The target is the SpoVT-AbrB domain-containing protein from Cytophagales.

Target sequence: MSTSTTAPTLSVSATRRVLLSKELCRVLGLKAGHRIDLIPPPRRGGVWHLDIRPRVGKPLTHTPATRPMFFCAHHISRDVLHDGVQVRKRIKLVLADEVAATAGLYRLLEQ

Starting minibinder: SIYVQMLLDQLAQLIDDGIELVNSASSLEEKQKIARKYMSKGIIIFRKILKNIGDNKEFLQQVENLVEVELLVAKQVGFSEEYKQDFVRKVNQ

Co-folded model of the target and the binder:
């Protein structure tokens, strides 16, 4: 059924690679070259945001047809990604509401 | 350069693949085996990057981030401080 491919998600790897699901890119109209920024919470447990406003962030890289579009979010702090004892598993985030009064800025829910 | 960015992307993928396998392994011994394998493969790519990196500050920051991740993996699987120091030394050869 459609449960594995219908959610507009992205993931963040331990090496700060951000991988966007096909559905996320479809819903937001994202293509290679679009500038995008992932805004981490100031500490673990806070709210992540996705910023797709023009001229902000880094360009999405088009991968070979078998790979999702990605970018590297080098500014995510170690404390958000890891707990100093072990490398955190890939963080999965689901697209949530657009921030009121700020078109192109979206909340993301950690799963 | 485009070549260095390609190598950084390859290295990050290799490290992420190793972490996924370490996290999936059921025993500490298997986690250590996987970590040794993937960190050893990573040294080759780190060296290629450092030979070609010049003074690009953004690329240097990416290298530092990846070394930090490798050292956290080593800590997670219980490798000694000597192993971690040797890893850094080998990366810089």
């Amino acid at each position: 059924m459609s449960t594995s491919t219908t959610a507009p998600t992205l993931s963040v790897s331990a090496t700060r690679r951000v991988l966007l699901s096909k559905e996320l890119c479809r819903v937001l109209g994202l293509k290679a070259g679009h500038r995008i920024d992932l805004i981490p919470p100031p500490r673990r447990g806070g709210v992540w945001h996705l910023d797709i406003r023009p001229r902000v962030g880094k360009p999405l890289t088009h991968t070979p047809a078998t790979r999702p579009m990605f970018f590297c979010a080098h500014h995510i702090s170690r404390d958000v990604l890891h707990d100093g004892v072990q490398v955190r598993k890939r963080i999965k985030l689901v697209l949530a509401d657009e921030v009121a009064a700020t078109a192109g800025l979206y909340r993301l829910l950690e799963q | 350069s485009i070549y260095v960015q390609m190598l950084l992307d390859q290295l990050a993928q290799l490290i992420d693949d190793g972490i996924e396998l370490v996290n999936s392994a059921s025993s500490l011994e298997e986690k250590q085996k996987i970590a040794r394998k993937y960190m050893s493969k990573g040294i080759i790519i780190f060296r290629k990057i450092l030979k070609n990196i010049g003074d690009n500050k953004e690329f240097l920051q990416q290298v530092e981030n990846l070394v930090e991740v490798e050292l956290l993996v080593a800590k997670q699987v219980g490798f000694s401080e000597e192993y971690k120091q040797d890893f850094v030394r080998k990366v810089n050869q």

All structures and binding outcomes here are computational predictions, and none has been measured.

## Variant 1

Do the binder substitutions A12E and N65D undermine what the starting design does well?

Prediction: Yes, badly. Binder A12, in helix 1, rests against target T15 and R17, while N65, in helix 3, meets target R16. Acids near arginines sound attractive, but the variant has no reliable docked structure. Glutamate may crowd the alanine's spot, though either change could be responsible.

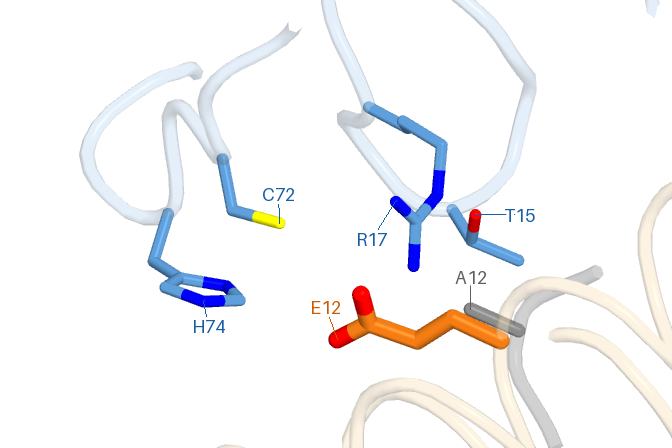
A12E beside target T15, R17, C72 and H74, with the old side chain gray, the new one orange and target residues blue. Only one of the repeated predictions is pictured each time, with dashes for its possible hydrogen bonds; a bond that most other predictions lack is treated as absent in the text.

## Variant 2

Is D9V with D16Y an upgrade for binding?

Prediction: No, it's a steep downgrade, with no dependable binding position. Binder D9 only grazes the target, but D16 hydrogen-bonds to target S13 and T15, including the T15 backbone. A bulky tyrosine probably cannot reproduce that short-reach network.

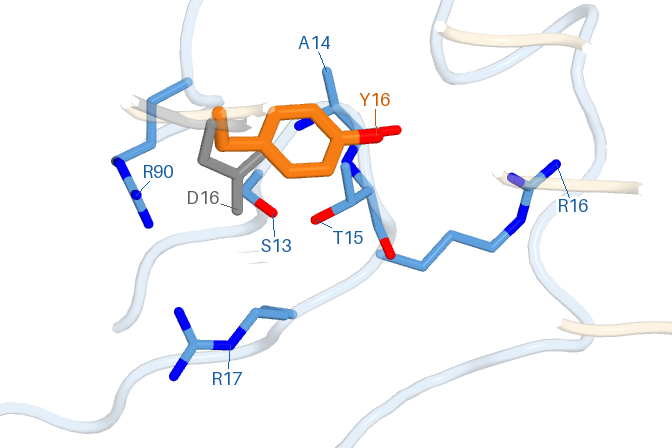
D16Y, overlaid on the earlier pose, near target S13, T15, R17 and R90.

## Variant 3

Would you expect Q13T, D16A, L72T and V73I to destabilise the complex?

Prediction: Yes, it is likely much less stable, and its arrangement is uncertain. Alanine has no side-chain group to make D16's hydrogen bonds, and threonine may be too short to replace Q13's bond to target R17. Binder L72 lay against target H82 and G84, and V73 brushed V87. The blame can't be divided.

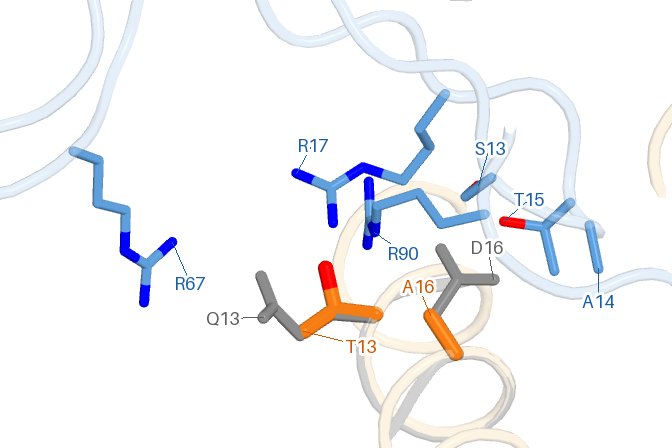
D16A and Q13T, overlaid on the earlier pose, near target S13, T15 and R17.

## Variant 4

Does I19K with Q62Y do anything to binding?

Prediction: Yes, it weakens it greatly, leaving no convincing complex. Binder I19 sits against target V87, a greasy contact that a charged lysine should suit poorly. Tyrosine also adds bulk where Q62 met target H74.

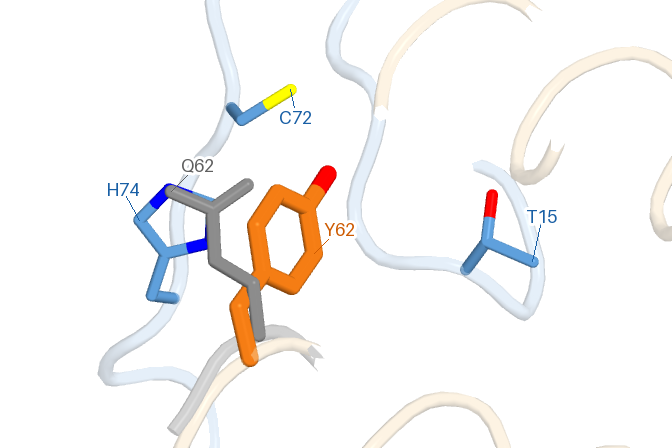
Q62Y, overlaid on the earlier pose, near target T15, C72 and H74.

## Variant 5

Do N23T and K75N undermine the running best, still the starting design?

Prediction: No, the variant keeps pace, though it isn't kept. Binder T23 leans on target K89 as the asparagine did. K75's hydrogen bond to the target G84 backbone gives way to a faint contact with V85, suggesting that bond is dispensable.

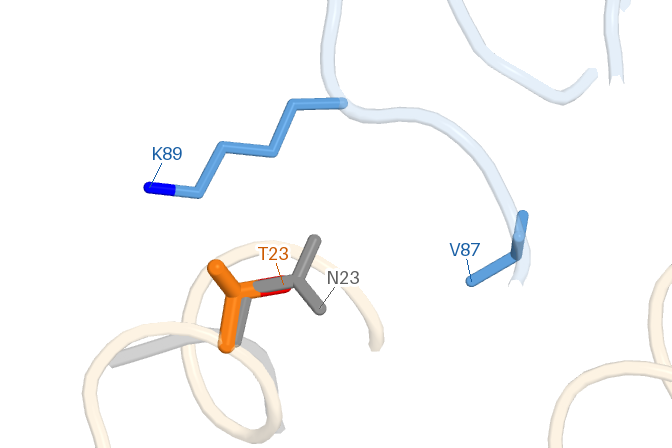
N23T beside target V87 and K89.

## Variant 6

Are I15M, D16I, V73L and Q76L an upgrade over the running best?

Prediction: No, they're a major downgrade, and the binder finds no trustworthy placement. Hydrocarbon side chains cannot replace D16's hydrogen bonds or Q76's bond to the target V87 backbone, which plausibly explains the loss. The changes at binder I15, against target T15, and at V73 are chemically milder.

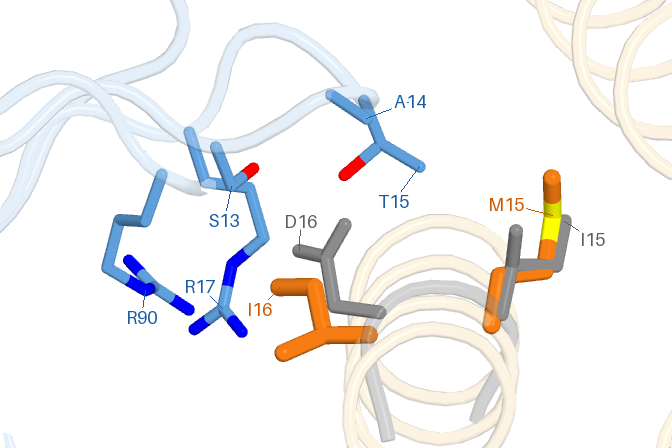
D16I and I15M, overlaid on the earlier pose, near target S13, T15 and R17.

## Variant 7

Would you expect D9F, I15S, D16K and K75Y to destabilise the complex?

Prediction: Yes, probably severely, as no clear docking emerges. Lysine reverses the charge of binder D16 near target R17 and R90, and serine offers target T15 less surface than I15 did. These seem likelier culprits than the rings replacing D9 and K75, both lightly engaged.

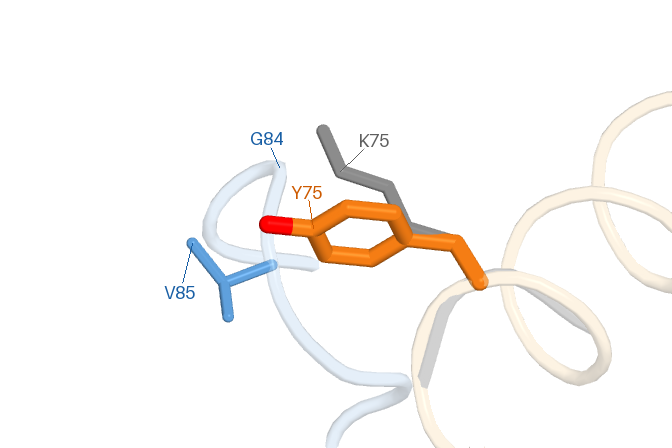
K75Y, overlaid on the earlier pose, near target G84 and V85.

## Variant 8

Do A12E, Q62S, L66M and L72I do anything to binding?

Prediction: Yes, they weaken it sharply. Binder E12 now hydrogen-bonds to target S13 and T15, while D16 loses its bonds to S13 and the T15 backbone, and Q13 lets go of R17. The glutamate appears to compete for D16's partners.

Binder S62 hardly reaches target H74, M66 stays against T15, and I72 meets R78, H82 and V87. New salt bridges, from binder D16 to target R90 and binder E20 to target K89, evidently don't compensate.

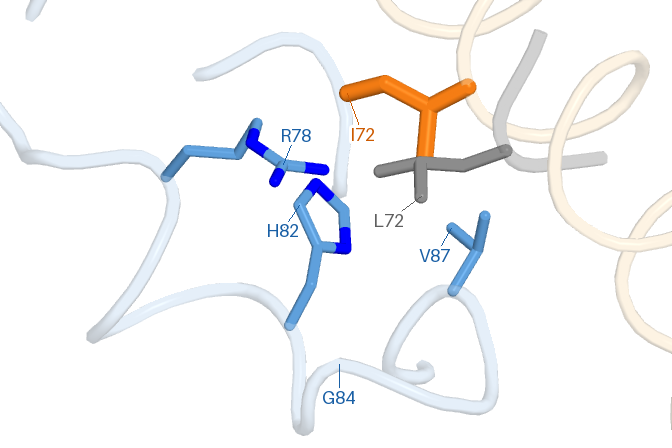
L72I beside target R78, H82, G84 and V87.

## Variant 9

Do L8F and I19V undermine what the running best does well?

Prediction: No, they build on it, and this becomes the running best. Binder V19 keeps the hydrophobic contact with target V87 and adds A14, so the smaller side chain may seat more neatly. Binder position 8 has no consistent target contact before or after, but phenylalanine could still contribute indirectly.

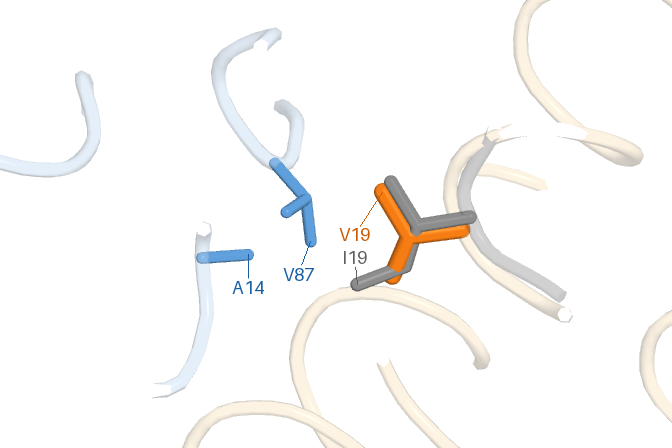
I19V beside target A14 and V87.

## Variant 10

Is Q13E with V73A an upgrade over the running best?

Prediction: No, it's a sideways move and is set aside. Binder Q13 hydrogen-bonded to target R17 and R67, whereas E13 simply lies against R17. Position 73 still just brushes target V87. Binder D16 also loses its bond to the target T15 backbone, and V19 its A14 contact. The contacts don't explain why these losses cost nothing, though an acid may suit the positive surroundings.

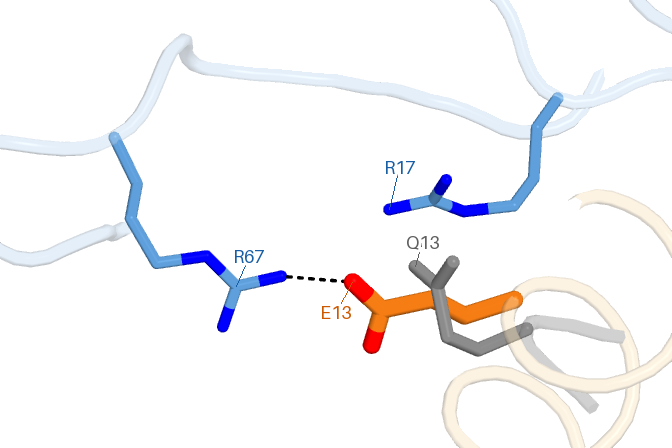
Q13E beside target R17 and R67.

## Variant 11

Would you expect D9Q and Q62T to destabilise the complex?

Prediction: Yes, it is likely less stable. Binder Q9 keeps the contact with target F70 but gives up a negative charge near R17. Binder T62 still touches target H74 without glutamine's hydrogen bond, and N23 loses contact with target K89. Any of these could contribute.

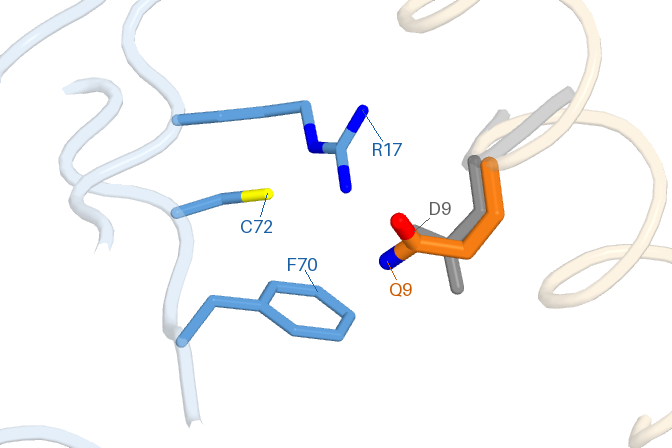
D9Q beside target R17, F70 and C72.

## Variant 12

Do L14S, Q61K, L71K and L72S do anything to binding?

Prediction: Yes, they strengthen it, and all are carried forward in the new running best. Only binder L72 had lasting target contacts, with H82, G84 and V87, and serine merely skims that region. Meanwhile, binder E20 gains contact with target K89 and a hydrogen bond to the R90 backbone, and N23 reaches target Q86.

Binder V19, Q62 and N65 lose interactions with target A14, H74 and R16, respectively. Perhaps less bulk at position 72 lets helix 1 settle against the target loop, but no substitution is tested alone.

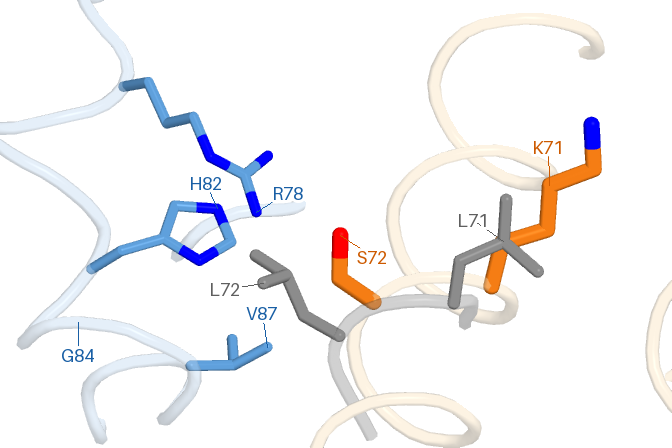
L72S and L71K near target R78, H82, G84 and V87.

## Variant 13

Do F8M, A12R, D16S and Q62S undermine the running best?

Prediction: Yes, heavily, and the docking becomes unreliable. In the running best, binder F8 rests on target F71, A12 nestles among T15, R17 and F71, and D16 also forms a salt bridge with R90. The variant removes the ring and the acid, and puts a large positive side chain beside R17. Binder Q62 had little contact to lose.

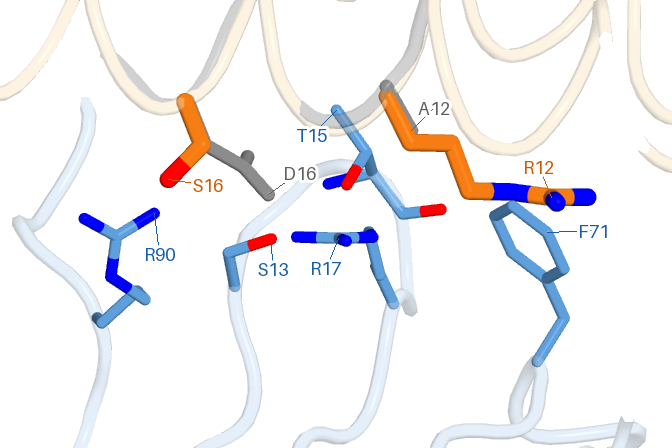
D16S and A12R, overlaid on the earlier pose, near target S13, T15, R17, F71 and R90.

## Variant 14

Are F8Y, A12F, Q13Y and D16P an upgrade for binding?

Prediction: No, they're a large downgrade with no credible bound structure. F8Y is conservative, but rings at binder positions 12 and 13 may crowd target R17. Proline removes D16's polar interactions and probably distorts helix 1.

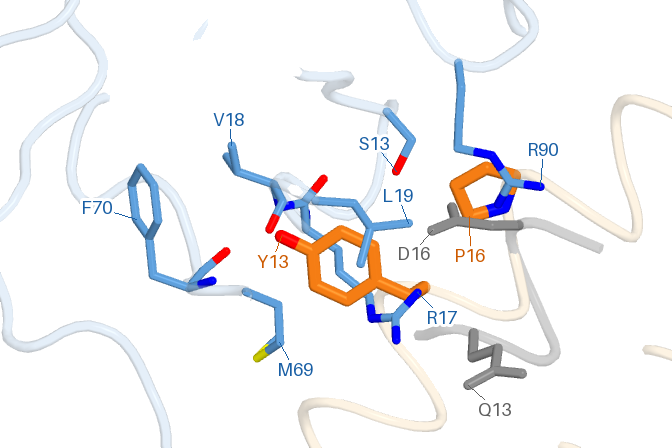
Q13Y and D16P, overlaid on the earlier pose, near target S13, R17, M69 and R90.

## Variant 15

Would you expect A12L, E20M, N23Y and E58I to destabilise the complex?

Prediction: Yes, likely by a lot, leaving the binder's position unresolved. Binder E20 and E58 formed salt bridges with target R90 and K58, which uncharged replacements cannot do. Tyrosine may disrupt N23's hydrogen bond to the target V87 backbone, and leucine enlarges position 12.

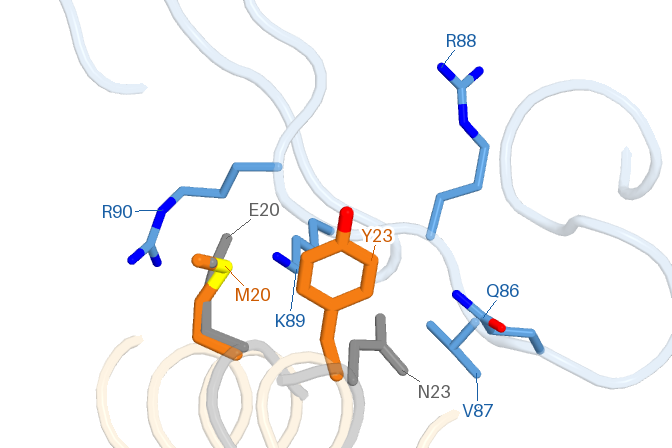
N23Y and E20M, overlaid on the earlier pose, near target Q86, V87, K89 and R90.

## Variant 16

Do Q13A, E58P, N65P and Q76D do anything to binding?

Prediction: Yes, they weaken it considerably. Binder A13 loses the hydrogen bond to target R17, P58 loses the salt bridge to target K58, and E20 releases the target R90 backbone. Binder P65 only brushes target R16, but both prolines may strain helix 3. Binder D76 keeps the bond to the target V87 backbone and adds one to H82, apparently not enough to compensate.

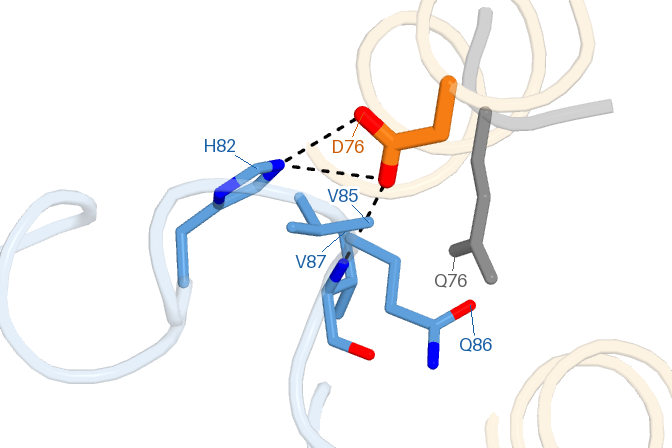
Q76D beside target H82, V85, Q86 and V87.

## Variant 17

Do A12Q and Q62F undermine the running best?

Prediction: Yes, severely, with no well-defined complex. Glutamine probably overfills binder A12's space among target T15, R17 and F71. Phenylalanine could also intrude where binder Q62 lightly touched target F71.

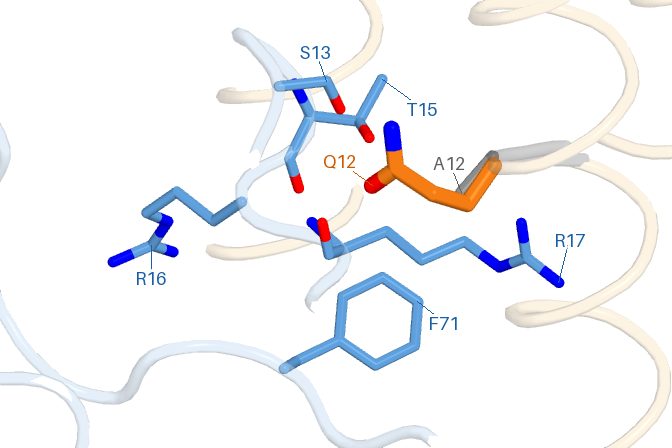
A12Q, overlaid on the earlier pose, near target T15, R17 and F71.

## What this target wants

The best design is variant 12, carrying L8F, L14S, I19V, Q61K, L71K and L72S. It is predicted to bind far better than the start, with a confidently modelled interface.

Final sequence: SIYVQMLFDQLAQSIDDGVELVNSASSLEEKQKIARKYMSKGIIIFRKILKNIGDNKEFLKQVENLVEVEKSVAKQVGFSEEYKQDFVRKVNQ

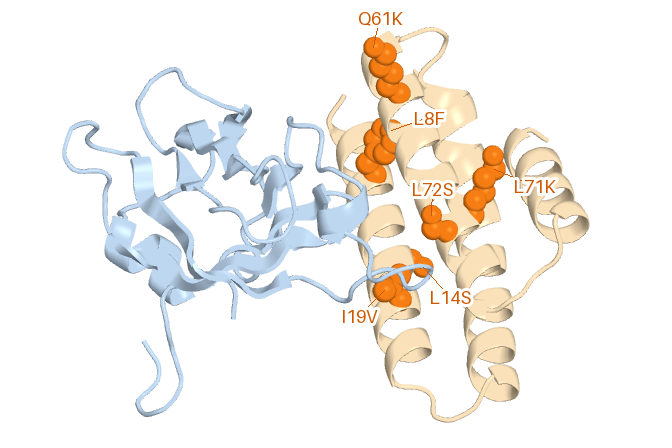
The final complex, with the target pale blue, the binder pale orange and side chains that differ from the start as orange spheres.

The predictions favor a binder whose helix 1 carries most of the interface. It needs a small residue at position 12, against target T15 and R17, and aspartate at 16, bonding to target S13, T15 and R90. Every variant altering either fared far worse, though always alongside other changes.

Around that center, the modelled interface uses hydrophobic binder residues: F8 against target F71, V19 against V87, and I15, L66 and V69 against T15. Binder acids D9, D17, E20 and E58 pair with target R17, R90 and K58. Binder Q13 bonds to target R17, and N23 and Q76 to the V87 backbone, although glutamate at 13 and threonine at 23 appear tolerated. Binder positions 72, 73 and 75 seem not to need large side chains.

The predictions argue against adding bulk at binder position 12, replacing D16, stripping acids from the binding face, or putting prolines in the contacting helices.